# Side-chain edits in a minibinder against a ferrichrome ABC transporter substrate-binding protein

The target is a ferrichrome ABC transporter substrate-binding protein from an unclassified Agarivorans.

Target sequence: MSNAPIPNLSIYSTKRLYVEAADAAYIATNKPLLMLRAVELLTPAVTSELPPYFQNVTDLGKAEQWLTQVSQGSRLFVVTKMSDQQVIGFMFVYPDDQNRAHLGYLLGENYWRQGFALELLKGFITWAEQEREFTTVIAGVSQDNTPSQKLLNKLGFSTQGGADNTAQFYHYRLKNSENRE

Starting binder: MEEPLEKAARLLRELMERNGEDTSIVESEEFQDNGIKAKQIAERIGRENSSDREEVDEILDLLIYTTLGFRIFRD

This is the structural model for those sequences.
């Protein structure tokens, strides 16, 4: 009987989104799609405050370079909208040597102001607590990025301060199921 | 005004000098792009020298922030 469930690369789903881990096999299989969507999603509005390698991803050669670099530097996750199966963004997770998960994400500008970021990140926190790999989620935000600061506060992150003109680091302590006795 | 990458570079250089390390990585193109080698060096120093752990964590946070780019969202 061959109707057994096909293995699912999704790490979690929300009301409107599903999120897939982009390991080496996923990337090899989906590379043309990911490169094309990178060109479409990494517009100047999305990338203006991101590191240089996110900038000017305007052709497939540059998209391939970007995909290689981001997948070397972090665990890459692909965010897909269920209703039309479009990739709408990417999430990046870097586990540090203290088992803290450094989190970043982007959404294409056409997907802003629709509640997707809050939905995505709430799902990530729930998933991370179930995984029990990490103790903490860390999100760095530039000092002048008030919308992201408000989002992180709404999600229950807290900052440790840092009042200079560098990034502020928000922390979310993950609940460990082994500690819930 | 010091940008996060400039601060990471300054702190890492100081840490490496105190630990007798060659600081040329801080000037490299790789450091400016994604800092993988720089991150690995900082992690090693933090494992080897517990008195440096807090400064290593600050350096790592800055390096990861600059390479991962978690900044922008619109809700």
């Amino acid at each position: 009987m061959s109707n057994a469930p096909i293995p699912n690369l999704s790490i979690y789903s929300t009301k409107r989104l599903y999120v897939e881990a982009a390991d080496a096999a996923y990337i090899a299989t989906n590379k043309p799609l990911l490169m094309l969507r990178a060109v479409e999603l990494l517009t100047p509005a999305v990338t203006s405050e991101l590191p240089p390698y996110f900038q000017n991803v305007t052709d497939l050669g540059k998209a391939e370079q970007w995909l290689t670099q981001v997948s070397q530097g972090s665990r890459l996750f692909v965010v897909t909208k269920m209703s039309d199966q479009q990739v709408i963004g990417f999430m990046f997770v870097y586990p540090d040597d203290q088992n803290r998960a450094h989190l970043g994400y982007l959404l294409g500008e056409n997907y802003w102001r629709q509640g997707f970021a809050l939905e995505l990140l709430k799902g990530f926190i729930t998933w991370a607590e179930q995984e029990r790999e990490f103790t903490t989620v860390i999100a760095g935000v530039s000092q002048d990025n008030t919308p992201s600061q408000k989002l992180l506060n709404k999600l229950g992150f807290s900052t440790q301060g840092g009042a200079d003109n560098t990034a502020q680091f928000y922390h979310y302590r993950l609940k460990n199921s082994e500690n819930r006795e | 005004m010091e940008e996060p990458l400039e601060k990471a570079a300054r702190l890492l250089r100081e840490l490496m000098e105190r630990n007798g390390e060659d600081t040329s990585i801080v000037e490299s193109e790789e450091f400016q792009d994604n800092g993988i080698k720089a991150k690995q060096i900082a992690e090693r120093i933090g494992r080897e020298n517990s008195s440096d752990r807090e400064e290593v964590d600050e350096i790592l946070d800055l390096l990861i922030y600059t390479t991962l780019g978690f900044r922008i969202f619109r809700d």

Every structure and effect described here comes from computational prediction rather than measurement.

## Helix 3 and the target's strands

The first variant combines D61R and I64E in the binder's third helix. D61 forms a salt bridge with target R100 and lies against F169, near D96, while I64 packs on target Y94 and H102. The pair is predicted to be severely damaging. No reliable pose emerges, so the cause is uncertain, though an arginine facing R100 and a charge between aromatic rings are both plausible liabilities.

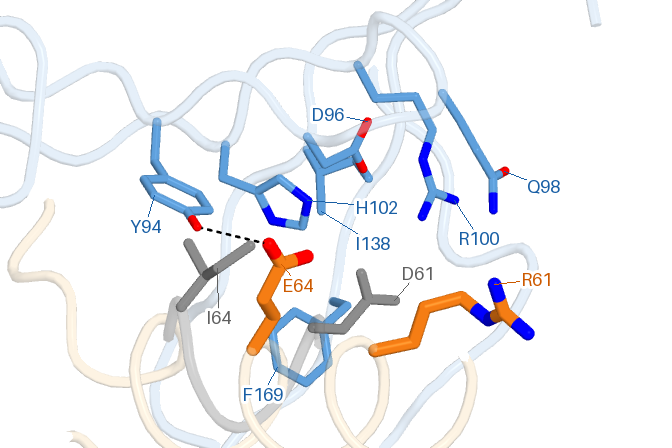
D61R and I64E near target Y94, R100, H102 and F169, with old side chains gray, new ones orange and target residues blue. In every panel, a dashed line is a polar contact in that particular model; some don't hold up in repeat predictions, and the text doesn't count them.

Again from the starting design, R53K and L62I alter an arginine that pairs with target D97 and touches Q98, and a leucine resting on target F169. The predicted effect is negative. Lysine keeps the salt bridge but loses Q98, and isoleucine only grazes F169. Either loss of packing could be responsible.

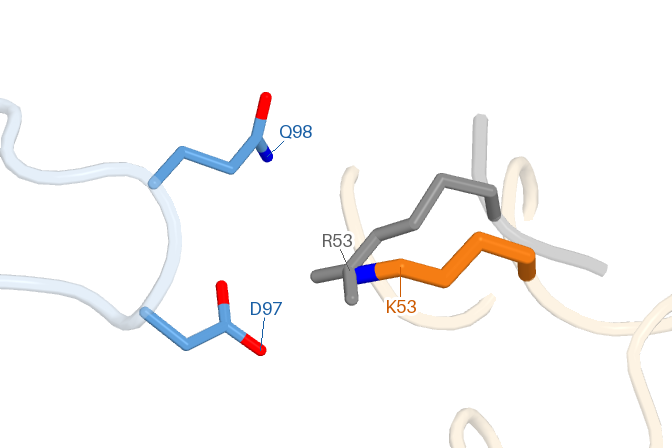
R53K beside target D97 and Q98.

I64A alone trims the side chain lying on target Y94 and H102. This variant is a better predicted binder and becomes the parent. Alanine touches only H102, but binder E43, D57 and L60 gain contacts with target D97, R100 and D96, respectively. Less bulk probably lets the helices settle closer.

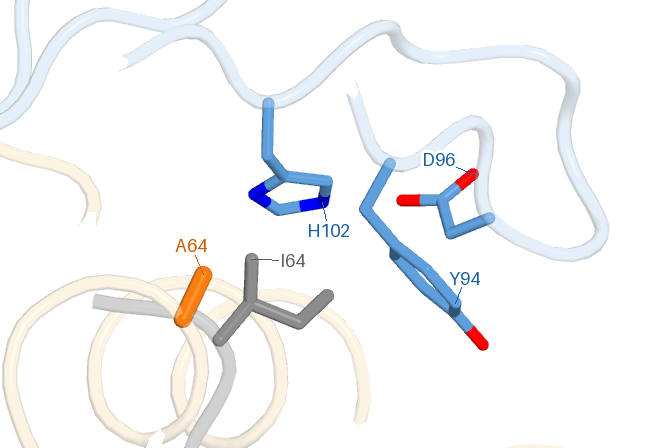
I64A with target Y94, D96 and H102.

## The C-terminal loop and nearby helix positions

L68F and F70W enlarge two binder residues. L68 hydrogen-bonds through its backbone to target Y53, and F70 packs on target S74, F92 and Y94. The pair is predicted to be tolerated, without gain, and the parent stays. F68 takes over F70's site, while W70 reaches target Y105, L121, A139, V141 and L152, largely where binder I72 sat. The loop seems to shift register, refilling the same hydrophobic sites with different residues.

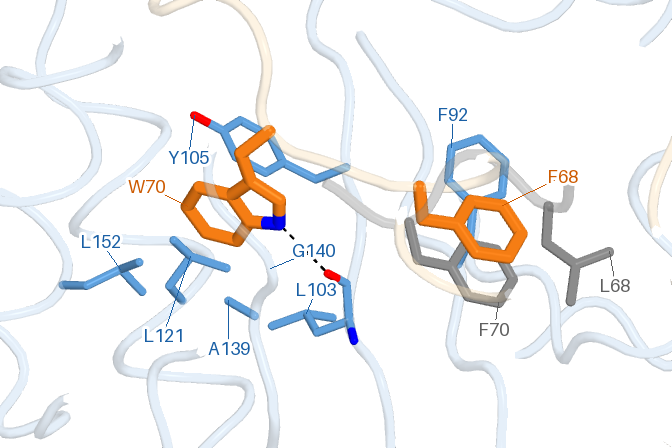
L68F and F70W among target F92, Y105, L121 and L152, with the old binder laid onto the new pose.

The next variant pairs D61N with I72T. D61 bridges to target R100 and packs on H102 and F169; I72 nestles among target Y105, A139, V141, S148 and L152, with backbone hydrogen bonds to G140 and N145. The result is a poorer predicted binder. N61 retains only F169, and T72 barely reaches Y105 and S148. Threonine may be too small and polar for this site, but the edits' effects cannot be separated.

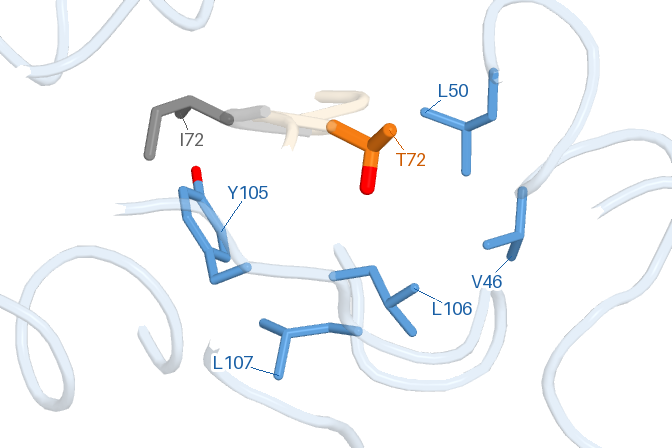
I72T near target L50, Y105 and L106, with the old binder laid onto the new pose.

Q32E and T66N change a helix 2 glutamine lying on target P52 and a helix 3 threonine that brushes target P51. Together they are predicted to be damaging. E32 has no stable contact, N66 remains marginal, and binder I72 slips away from target Y105 and S148. A charge may suit the proline surface poorly, although neither edit is tested alone.

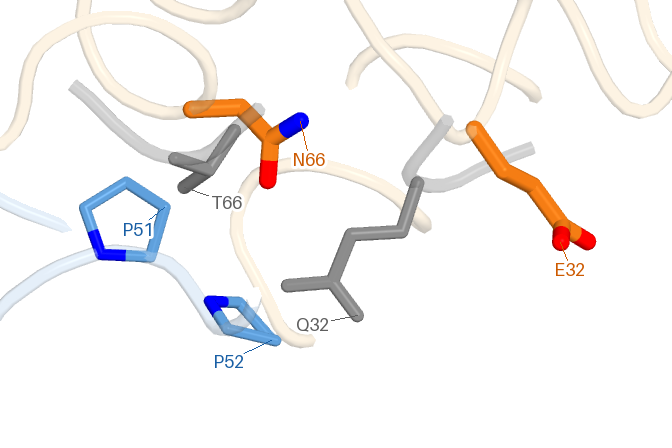
Q32E and T66N beside target P51 and P52.

D75N neutralizes the binder's terminal side chain, at a residue that bonds backbone to backbone with target R113. The predicted effect is neutral, and the edit is not kept. Asparagine preserves that bond, touches target A117 and hydrogen-bonds to S148. Added contacts at a chain end evidently need not bring a gain.

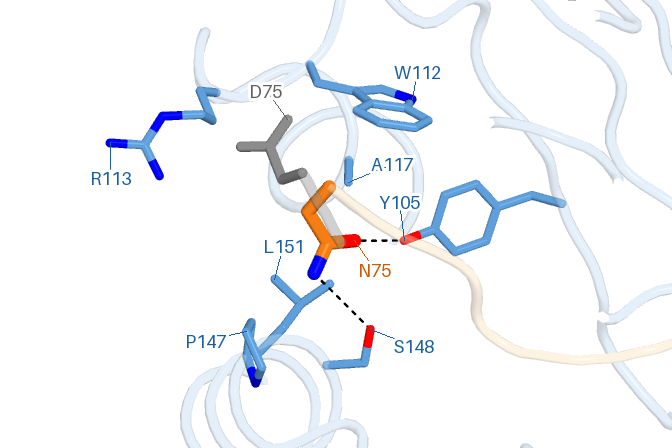
D75N near target R113, A117 and S148.

## Helices 2 and 3 around target D97

E43I replaces a helix 2 glutamate that hydrogen-bonds to the backbone of target D97, despite their like charges. The edit is predicted to be damaging. Isoleucine still touches D97 but cannot make the bond, and binder D57, L60 and Y65 each lose a contact. That hydrogen bond apparently outweighs the repulsion.

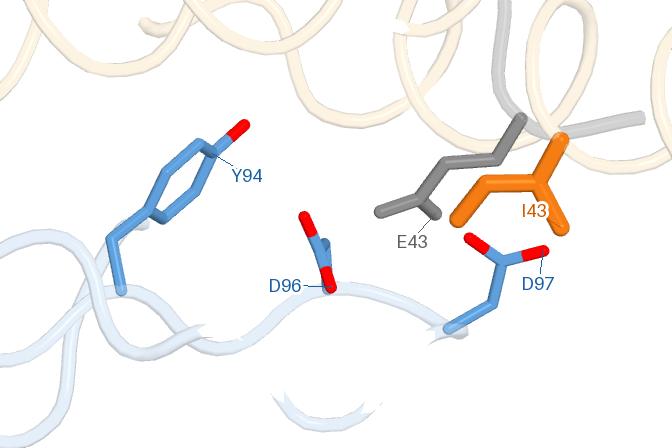
E43I facing target Y94, D96 and D97.

R53I removes the helix 3 arginine that pairs with target D97 and lies against Q98. Its predicted effect is negative. Isoleucine finds no lasting partner, and binder D57 now sits near the like-charged target D96. This acidic patch probably favors a long, positive side chain.

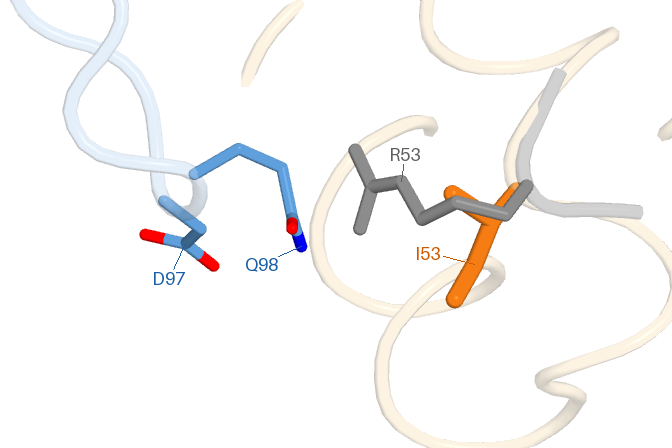
R53I opposite target D97 and Q98.

E43Y puts an aromatic ring in place of the glutamate bonded to target D97's backbone. This is a much poorer predicted binder. Tyrosine packs on target D96 and D97 without that bond, and binder R47 loses its salt bridge to D97. The bulky ring likely unsettles the surrounding polar network.

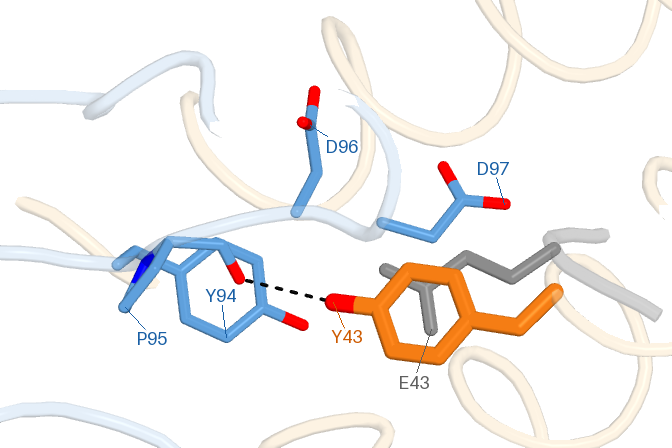
E43Y against target Y94, P95, D96 and D97.

I36L reshapes the helix 2 side chain resting on target Q72 and G73. It is predicted to be tolerated, with no advantage, so the parent is retained. Leucine keeps Q72 and trades G73 for target Y94, suggesting that either aliphatic shape serves here.

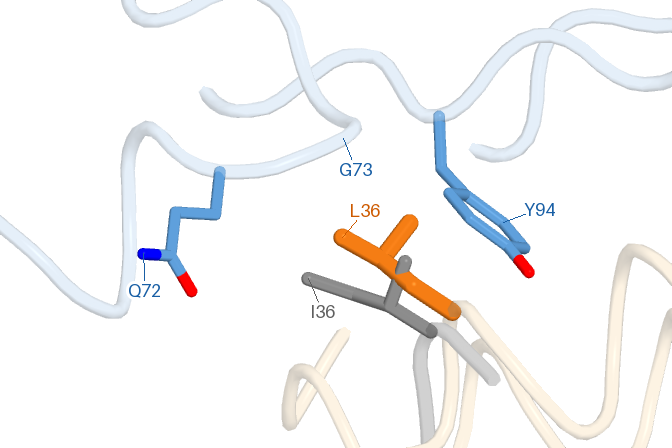
I36L among target Q72, G73 and Y94.

## The surface around target F169 and the adjoining loop site

P4L and Y65R come together. Binder P4, in helix 1, touches target T166; Y65 covers target G140, V141, A167 and F169 and hydrogen-bonds to the backbone of S142. The predicted effect is strongly negative. The complex cannot be placed with confidence, so contacts offer no explanation, though arginine seems a poor match for this largely nonpolar patch.

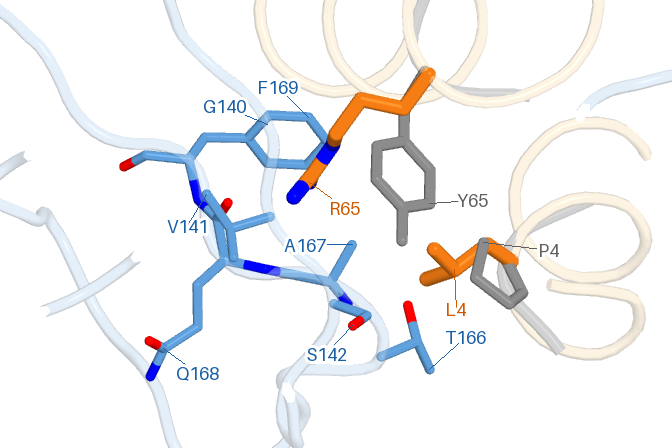
P4L and Y65R near target G140, S142, T166 and F169, with the variant laid onto the parent's pose.

D61I makes a hydrocarbon of the aspartate that pairs with target R100 and touches H102 and F169. It is predicted to be highly damaging. Isoleucine packs on target H102, I138 and F169, but the salt bridge disappears, as do contacts from binder P4, K7 and E43. A branched side chain with no polar group probably fits badly beside the target's arginine and histidine.

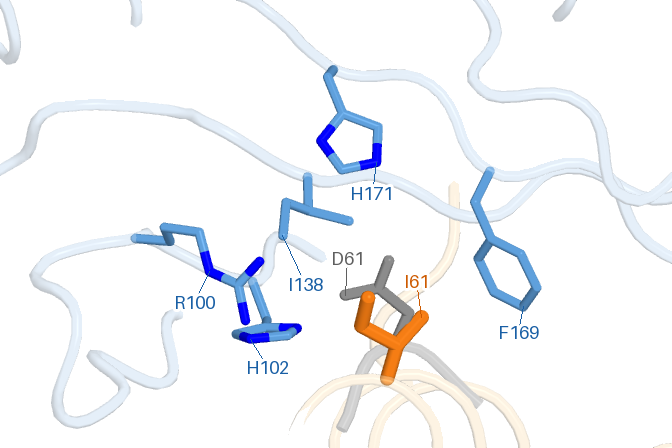
D61I among target R100, H102, I138 and F169.

F73L shrinks a binder loop residue that packs on target L50, Y105 and L106, with backbone hydrogen bonds to Y105 and S148. The edit is predicted to be advantageous and joins I64A in the parent. Leucine keeps L50, L106 and the S148 bond, while binder R74 gains a salt bridge to target D144 and contact with N145. The smaller side chain may let the loop sit more comfortably.

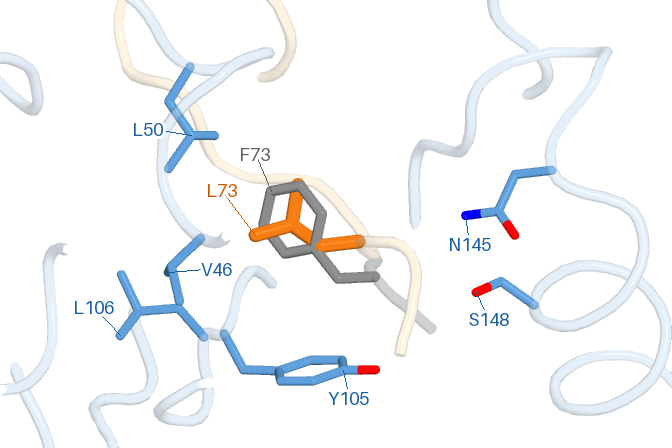
F73L near target L50, Y105, L106 and S148.

Y65I by itself replaces the ring that spans target G140, V141, A167 and F169 and bonds to S142's backbone. The variant is a far poorer predicted binder. Isoleucine reaches only G140 and F169, and binder D57, R71 and I72 lose polar contacts. Hydrophobicity alone seems insufficient without tyrosine's breadth or hydroxyl.

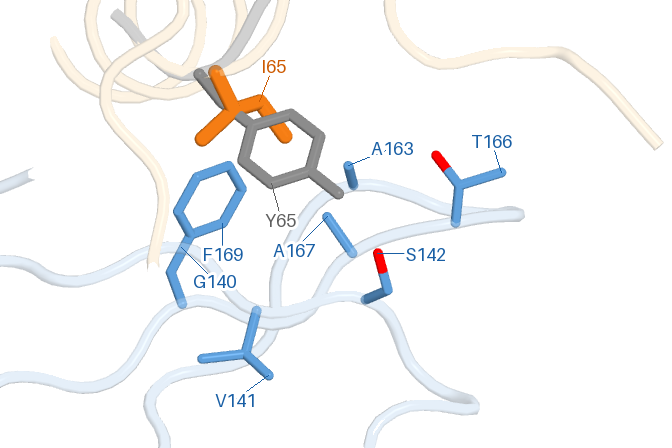
Y65I over target G140, V141, S142, A167 and F169.

D61Q is combined with F70I. D61 now bridges to target R100, hydrogen-bonds to H102 and touches F169, while F70 lies on target S74, F92 and Y94. The predicted effect is positive, and both edits are kept. Q61 packs on target I138 and F169 and hydrogen-bonds to H171; I70 moves onto target Y94, H102 and L103. The R100 bridge is therefore dispensable in this combination, perhaps because glutamine reaches a polar partner that the shorter asparagine does not. Neither edit can be credited alone.

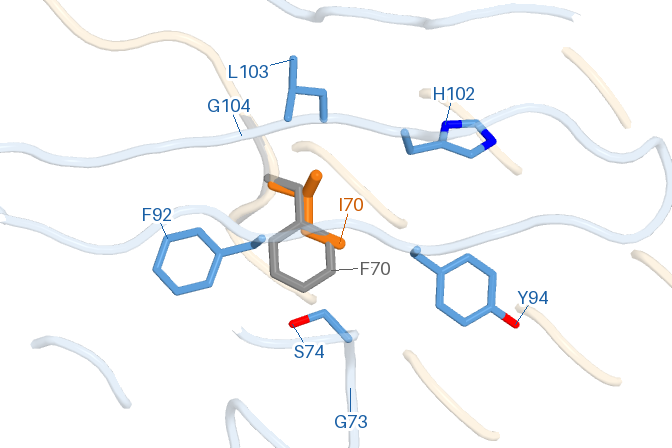
F70I among target S74, F92, Y94, H102 and L103.

## The interface as a whole

The best design carries D61Q, I64A, F70I and F73L. It has a confidently modelled interface and is a far better predicted binder than the starting design.

Final binder: MEEPLEKAARLLRELMERNGEDTSIVESEEFQDNGIKAKQIAERIGRENSSDREEVDEILQLLAYTTLGIRILRD

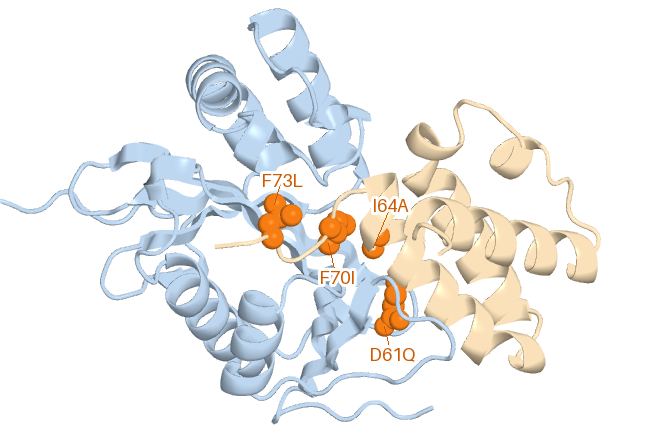
The final complex, with the target pale blue, the binder pale orange and side chains that differ from the start shown as orange spheres.

The predictions favor tyrosine at binder position 65, across target G140, V141 and F169, and a small residue at 64, against target H102. Position 61 appears to need a hydrogen-bonding side chain: aspartate toward target R100 or, alongside I70, glutamine toward H171. Around target D97, they favor binder E43 for its bond to the backbone and R53 for its charge and reach.

In the binder's loop, the favored designs have hydrophobic residues at 70 and 72 against the target's strands, and leucine over phenylalanine at 73. Positions 36 and 75 accept the conservative changes tried. The predictions argue against isoleucine at 43, 53, 61 or 65 and tyrosine at 43. New charges at 32, 61, 64 or 65 and threonine at 72 are also suspect, though each is seen only alongside another edit.